# Mutating a nanobody against a bacterial S24/S26 peptidase

The target was a bacterial protein, peptidase S24/S26A/S26B/S26C, or possibly one domain of it.

Target sequence: MATVTFDPDCSMDLNLELIKRPASTFFMRAAGTSMTGAGIYPEDILIVDRSLEATDRKVIIAIVNGELTVKRLRLKDGRAFLVAENEGYPPIEITGHMEFAVWGVVTYVVHSV

Starting nanobody, numbered sequentially rather than by an antibody scheme: QVQLVESGGGLVQPGGSLRLSCAASGFTLSDFNNYWVRQAPGKGPEWLSHMIAGMKFDKYTDSVKGRFTISRDNAKNTLYLQMNSLKPDDTAVYYCVAHNLVFRPVKYWGQGTQVTVSS

Structure prediction before any mutation:
């Protein structure tokens, strides 16, 4: 059973709530289906903060061999992996032969219903 | 003006230690992936170690793992390579490299500093 709460005294400015560092915050449109298990679907708007450190379990925008991708970062035992949130996509280990960069950390997904 | 300037090279006996420095100016080093690369006479470049911008993750090639340590002082905008247990095979020119893959990709190289390990 889904529940909702309402606070009539709550005034919310989404820019203030969601965009803590505007100078480092970017908006991207998701493509593909590799992250549907994390609630990220094609055409969703991703709020991305380039000032944040990419730590274990963060959803990140990464550059891998010249291509942008959205994945979950997993760091363990001195190894780094890019993990999809969809069964059809195997994990990708970040190796020394890959051209790899963190583009930014995804902080929110805006999904139209 | 963009510059990377290496220093700290020299002549050292086998088993000795050196610390290389790479001072960056004209850009913020921590916004870039940072690398140490060496080139021995008659050999191709060997990419020894790097730090990934925006992530706490350092990597080393097998030949230097456990002996060399990469680090950075962001206040001084300077990259370091601590080299311990030096061997004659470590003799090379050592370069620092800064590479930005985001937006407008760019790669900067320093001039290099000579390290010579011999008795």
């Amino acid at each position: 059973m889904a529940t909702v709460t309402f606070d009539p005294d709550c005034s919310m400015d989404l820019n203030l709530e969601l965009i803590k560092r505007p100078a480092s915050t970017f908006f991207m449109r998701a493509a593909g289906t590799s992250m549907t298990g994390a609630g990220i679907y094609p055409e969703d708007i991703l709020i991305v903060d380039r000032s944040l450190e990419a730590t274990d379990r963060k959803v990140i925008i990464a550059i891998v061999n010249g291509e942008l991708t959205v994945k979950r970062l997993r760091l363990k035992d001195g190894r780094a992996f890019l993990v999809a949130e969809n069964e059809g996509y195997p994990p990708i280990e970040i190796t020394g032969h890959m051209e790899f960069a963190v583009w930014g950390v995804v902080t929110y997904v805006v999904h139209s219903v | 003006q963009v510059q990377l300037v290496e220093s700290g090279g020299g002549l050292v006996q086998p088993g000795g230690s050196l610390r290389l420095s790479c001072a960056a100016s004209g850009f913020t080093l921590s916004d870039f992936n940072n690398y140490w690369v060496r080139q021995a006479p008659g050999k191709g470049p060997e990419w020894l170690s790097h730090m990934i911008a925006g992530m706490k993750f350092d990597k080393y090639t097998d030949s230097v793992k456990g002996r060399f340590t990469i680090s950075r002082d962001n206040a001084k905008n300077t990259l370091y390579l601590q080299m311990n247990s030096l061997k004659p095979d470590d003799t090379a020119v050592y370069y620092c490299v800064a590479h930005n893959l985001v937006f407008r990709p760019v790669k900067y190289w320093g001039q290099g500093t000579q390290v010579t390990v011999s008795s």

All structures and effects described here were computed rather than measured, so real binding may differ.

## CDR2 and the surface around target Ile94 and Phe100

The first variant carried K59Q in CDR2, where the binder's Lys59 had only grazed target Ile94, Thr95 and Gly96. With this mutation, the complex was predicted to form more readily. Gln59 hydrogen bonded to the backbone of target Ile94 and Gly96, so a neutral amide probably suited this loop better than a long, flexible lysine. The variant became the template, meaning the best design so far and the base for further mutations.

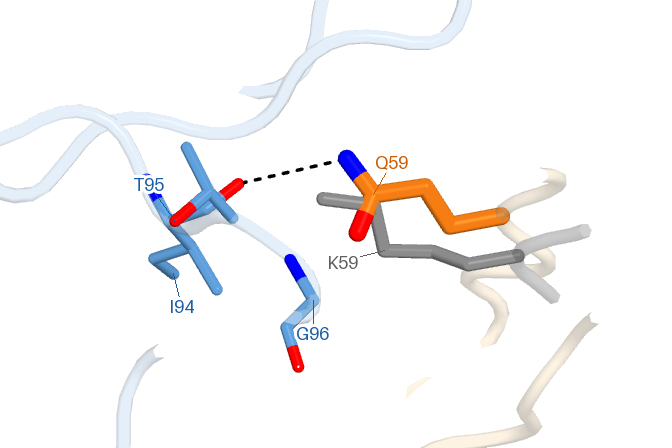
K59Q, with the old side chain in gray, the new one in orange and target Ile94, Thr95 and Gly96 in blue. Throughout, dashed lines are the polar contacts of just the one model drawn; the discussion ignores those that don't recur across predictions.

I52Y changed a CDR2 isoleucine that rested against target Phe100. The binder carrying it outperformed the template in predicted binding. Tyr52 kept Phe100 and also reached target Ile94. Elsewhere, binder His50 gained contact with target Gly96 and binder Phe57 with target Leu75, while binder Met55 lost target Ala54. The tyrosine ring may have fitted this hydrophobic patch more closely, and I52Y joined K59Q in the template.

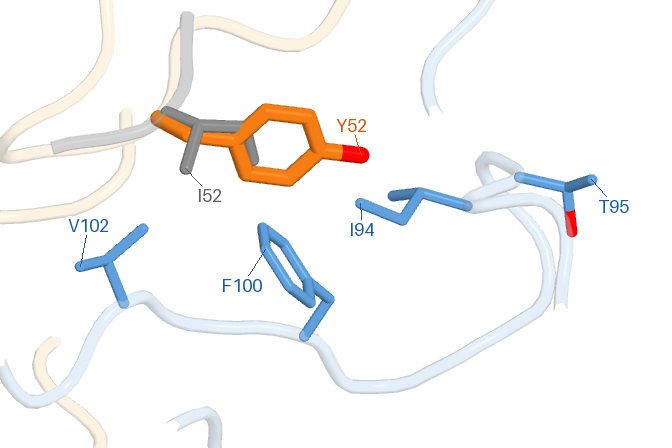
I52Y beside target Ile94, Thr95, Phe100 and Val102.

Y52L put leucine in place of that tyrosine, which lay against target Ile94 and Phe100. Predicted affinity fell steeply. Leu52 reached only Phe100, and the contacts of binder His50 and Gln59 with target Gly96 and Thr95, respectively, were lost. Hydrophobic character alone was apparently not enough here, and Tyr52 stayed.

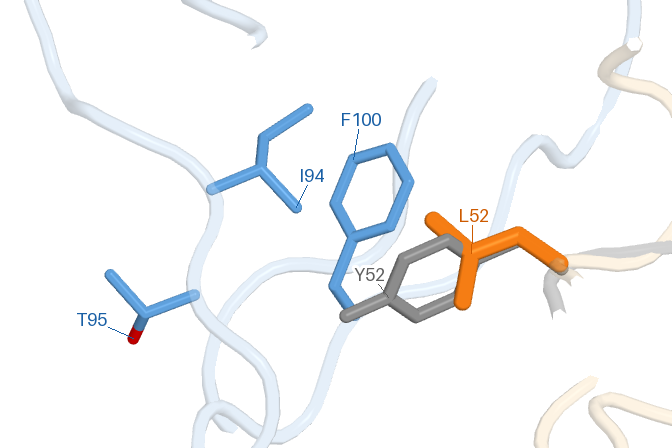
Y52L with target Ile94, Thr95 and Phe100.

Y52D exchanged the same ring, with its contacts to target Ile94 and Phe100, for a short acidic side chain. The complex was expected to form far less readily, and the variant could not be placed reliably on the target. A plausible reason is that a carboxylate is costly to strip of water, and these nonpolar neighbors offered nothing in return.

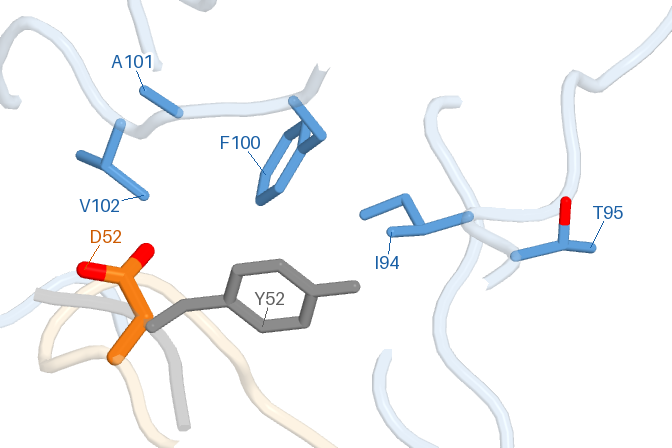
Y52D laid onto the template's pose, with target Ile94, Thr95, Phe100, Ala101 and Val102.

## CDR2 near target Leu73 and Leu75

M55W enlarged a CDR2 methionine that nestled among target Leu73, Phe100 and Val102. This variant fell far short of the template in predicted binding. No dependable bound arrangement emerged, so there were no new contacts to interpret. Tryptophan is hydrophobic too, but its rigid double ring was probably too bulky for the space between these strand residues.

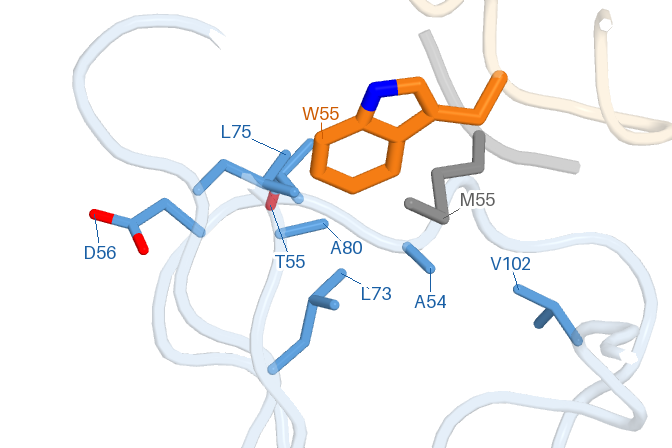
M55W overlaid on the template's pose, near target Ala54, Leu73, Leu75, Ala80 and Val102.

F57E replaced a CDR2 phenylalanine that lay across target Leu75, Gly78, Arg79 and Ala80. Computed affinity dropped sharply, and the binder's position became uncertain. A nearby arginine can make glutamate look attractive, but touching an arginine does not mean facing its charged tip. This site seems to have favored a broad nonpolar surface over a possible charge pair.

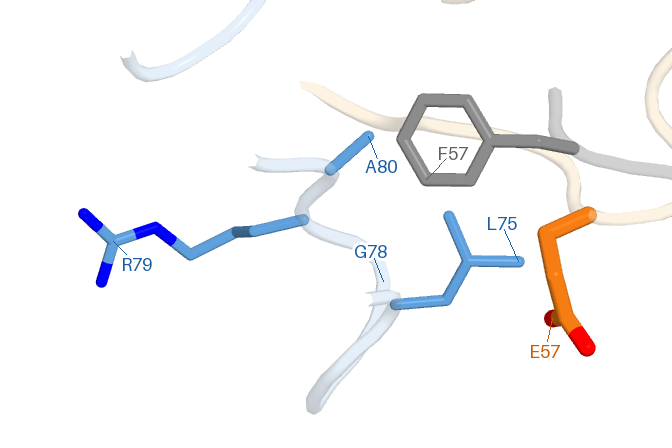
F57E next to target Leu75, Gly78, Arg79 and Ala80.

## CDR3 near target Trp103 and Glu99

In CDR3, V102A trimmed the binder's Val102, which leaned on target Trp103. The complex was predicted to form less readily. Ala102 only brushed target Ile63, while binder Phe103 lost target Phe26 and Arg50, and binder Tyr52 lost target Ile94. Besides making its own contact, the valine may have helped hold the neighboring phenylalanine in place.

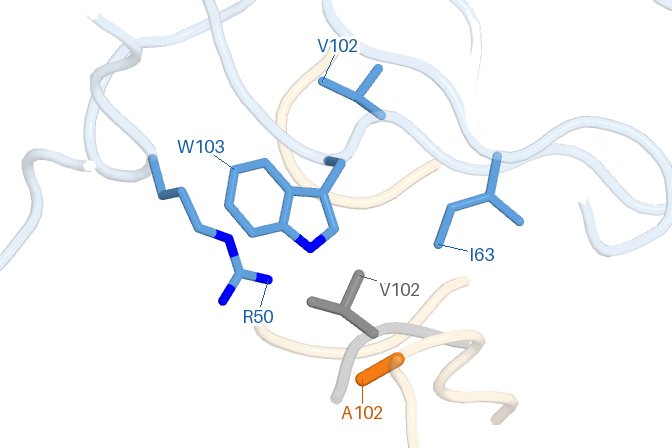
Binder mutation V102A among target Arg50, Ile63, Val102 and Trp103.

H99D introduced an acid at CDR3 His99, which made only glancing contact with target Glu99. The variant roughly matched the template in modelled binding. Asp99 had no persistent contact with the target, which may explain why a negative charge near a glutamate made so little difference. The template kept His99.

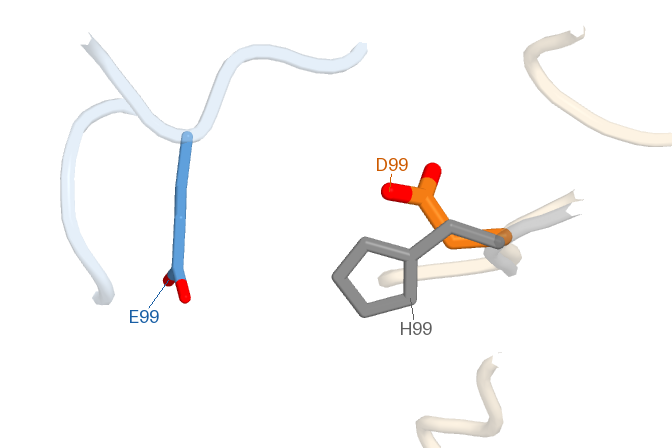
Binder mutation H99D with target Glu99.

## Side chains across the three CDRs

Back in CDR2, F57Q put a neutral amide where the ring had covered target Leu75, Gly78, Arg79 and Ala80. Predicted affinity plunged, and no trustworthy model of the complex resulted. Since glutamine and glutamate both fared so poorly, negative charge was unlikely to be the whole problem with F57E. The simpler inference is that both variants missed the phenyl ring.

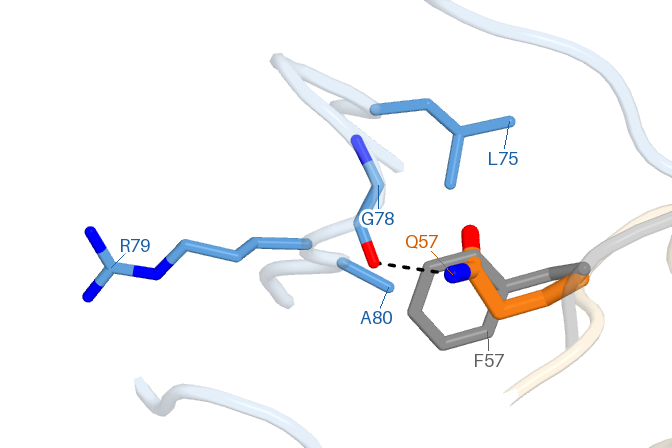
F57Q alongside target Leu75, Gly78, Arg79 and Ala80.

N33A removed the amide of Asn33 in CDR1, which hydrogen bonded to the backbone of target Phe100. The complex was expected to form much less readily, and its geometry could not be assigned with confidence. An alanine side chain cannot make that bond. Because hydrogen bonds are directional, Asn33 may have helped align the binder on this target strand.

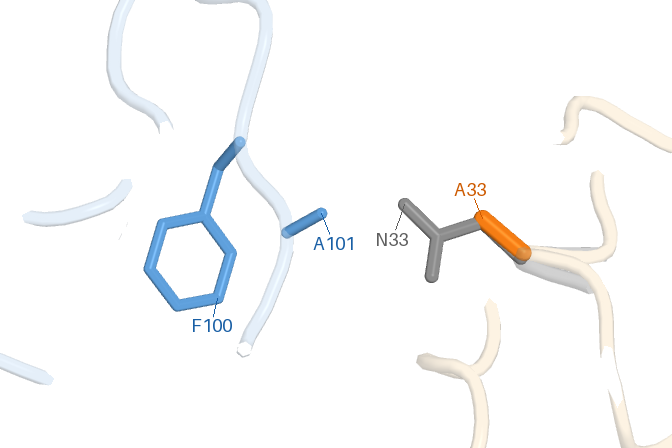
N33A superimposed on the template's pose, with target Phe100 and Ala101.

H99F placed a nonpolar ring at the CDR3 histidine that skimmed target Glu99. This binder underperformed the template in predicted binding. Phe99 still made only marginal contact with Glu99, and binder His50 lost its contact with target Gly96. The added hydrophobic surface found no new partner, although the contacts did not clearly explain the decline.

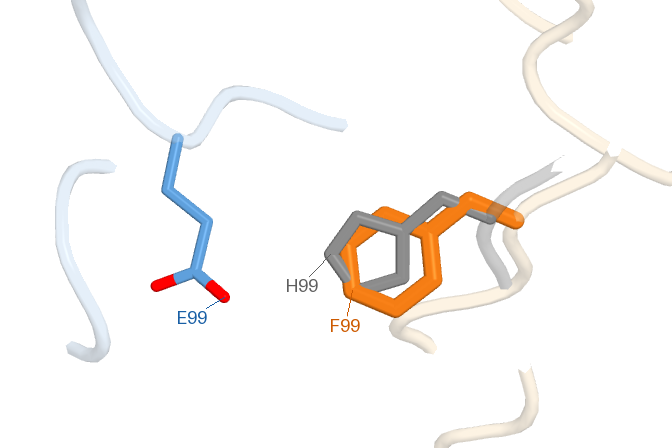
Binder mutation H99F beside target Glu99.

F103V shrank the binder's Phe103, a CDR3 residue that sat against target Phe26, Arg50 and Trp103. Modelled affinity fell a long way. Val103 retained just a faint contact with Arg50. A phenyl ring can pack against both aromatic neighbors and an arginine side chain, and valine presumably lacked the reach and flat face to do the same.

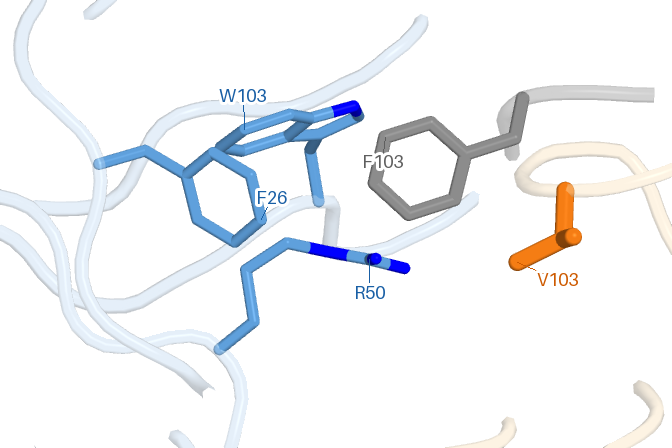
Binder mutation F103V with target Phe26, Arg50 and Trp103.

## CDR2 against the target's hydrophobic strands

M55I put a branched side chain of similar size at the methionine that touched target Leu73, Phe100 and Val102. With this mutation, the complex was predicted to form more readily. Ile55 kept Leu73 and Val102, gave up Phe100, and added target Ala54 and Leu75. Binder Phe57 traded target Leu75 for Ile94, which binder Tyr52 no longer touched, and binder Leu101 gained target Ile63.

Taken with M55W, this suggested a site suited to a compact aliphatic group. Isoleucine also has less flexibility to lose on binding than methionine. M55I entered the template alongside K59Q and I52Y.

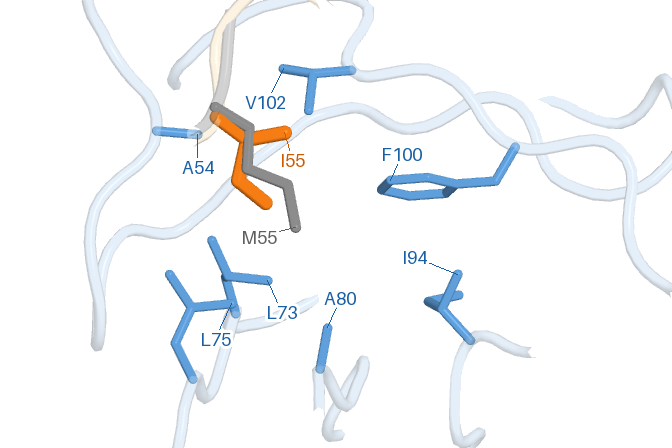
M55I among target Ala54, Leu73, Leu75, Phe100 and Val102.

Y52W enlarged the ring of binder Tyr52, which in this template rested on target Phe100 alone. The variant trailed the template by a wide margin in predicted binding. Trp52 touched both Ile94 and Phe100 on the target, but binder Phe57 shifted from target Ile94 back to Leu75, binder Gln59 lost target Thr95, and binder Leu101 exchanged target Ile63 for Phe100. The larger ring may have gained its contact at its neighbors' expense. Tyrosine, apparently the best fit in size and shape of the residues tried here, was retained.

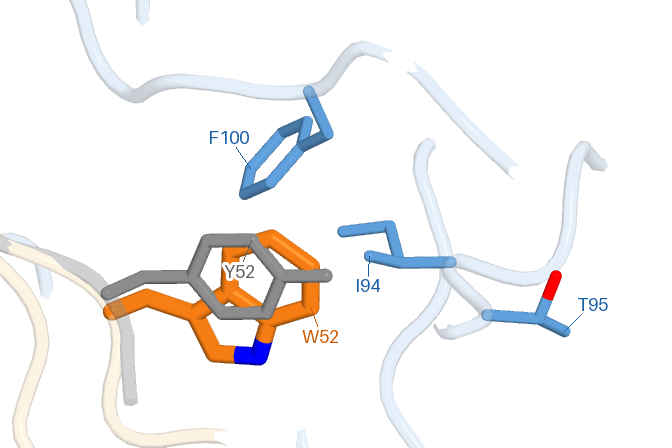
Y52W against target Ile94, Thr95 and Phe100.

## CDR3 and CDR2 around target Ala101 and Val102

L101R brought a positive charge to CDR3, where binder Leu101 contacted target Ile63, Glu99 and Ala101. Expected affinity dropped heavily. Arg101 kept Ala101 and hydrogen bonded to the backbone of target Val102, but it also came close to target Arg50. Binder Val102 lost target Arg50 and Trp103, and binder Ile55 lost target Ala54, although binder Tyr52 regained target Ile94. Repulsion between the arginines, together with the disturbed packing, probably outweighed the new hydrogen bond.

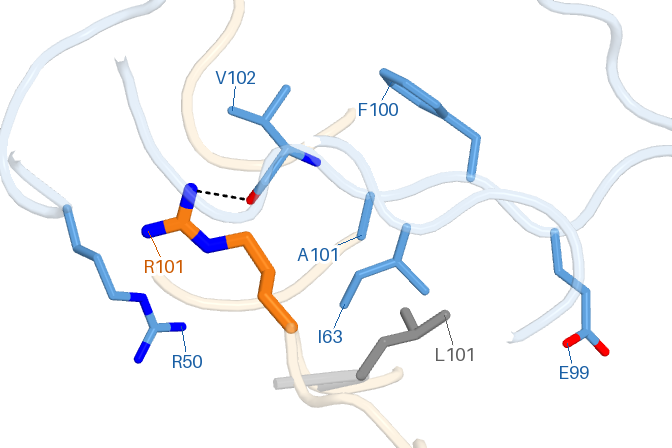
L101R with target Arg50, Ile63, Glu99, Ala101 and Val102.

L101I swapped the same leucine, set against target Ile63, Glu99 and Ala101, for its isomer. The complex was predicted to form less readily. Ile101 touched the same target residues, so the contacts did not account for the difference. Branching closer to the backbone may have subtly worsened the fit or changed the loop's preferred shape.

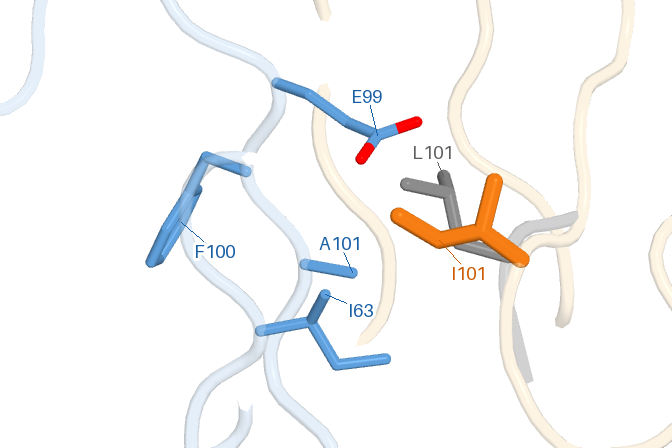
L101I near target Ile63, Glu99, Phe100 and Ala101.

G54V added a side chain to the binder's Gly54 in CDR2, whose backbone hydrogen bonded to that of target Ala54. The resulting binder greatly underperformed the template in computed binding. Val54 kept the hydrogen bond and reached target Val102, and binder Trp47 picked up target Gly96. However, binder Ile55 lost target Ala54, and binder Leu101 moved from target Ile63 to Phe100. Glycine allows backbone angles and close approaches that valine does not, so strain or crowding was a likely cause. The template kept Gly54.

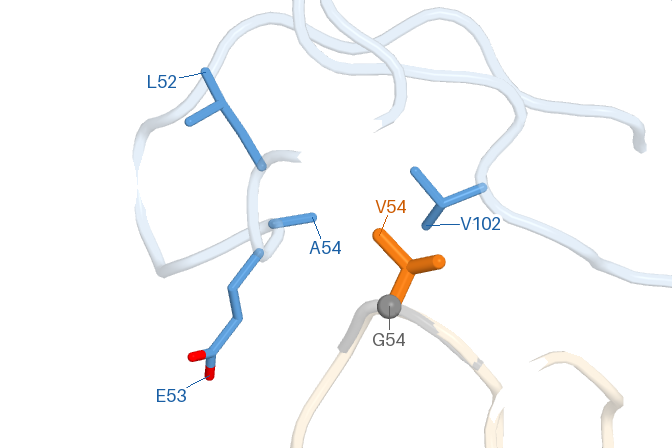
G54V beside target Leu52, Glu53, Ala54 and Val102.

## The whole interface

The best design combined K59Q, I52Y and M55I, all in CDR2. It was predicted to bind far better than the starting nanobody, and its interface was modelled with confidence.

Final sequence: QVQLVESGGGLVQPGGSLRLSCAASGFTLSDFNNYWVRQAPGKGPEWLSHMYAGIKFDQYTDSVKGRFTISRDNAKNTLYLQMNSLKPDDTAVYYCVAHNLVFRPVKYWGQGTQVTVSS

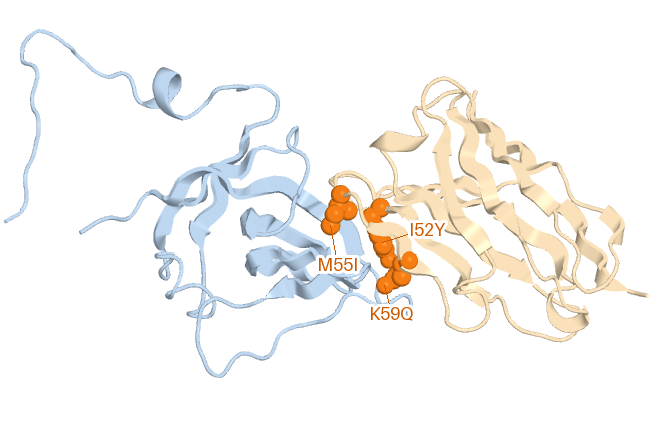
The final complex, with the target in pale blue, the binder in pale orange and the side chains that differ from the start as orange spheres.

For this target, the predictions favored closely fitted hydrophobic side chains. In CDR2, that meant tyrosine at 52 against target Phe100, a compact isoleucine at 55 among target Ala54, Leu73, Leu75 and Val102, and phenylalanine at 57 over target Arg79, Ala80 and Ile94. In CDR3, it meant leucine at 101 against target Ile63, Glu99 and Ala101, followed by valine at 102 and phenylalanine at 103 on the patch formed by target Phe26, Arg50 and Trp103.

The favored polar contacts went mostly to the target's backbone: binder Asn33 to Phe100, binder Gln59 to Ile94, and the main chain of binder Gly54 to Ala54. Binder Lys56 also formed a salt bridge with target Glu53, though no variant tested its value. Binder position 99 was peripheral, tolerating aspartate but faring worse with phenylalanine.

The predictions argued against polar replacements for the binder's Phe57, leucine or aspartate at 52, smaller side chains at 33, 102 or 103, and a positive charge at 101 near target Arg50. They also disfavored extra bulk in CDR2, whether tryptophan at 52 or 55 or valine at 54. Shape appeared to matter even among similar residues, since isoleucine raised predicted binding at 55 and lowered it at 101.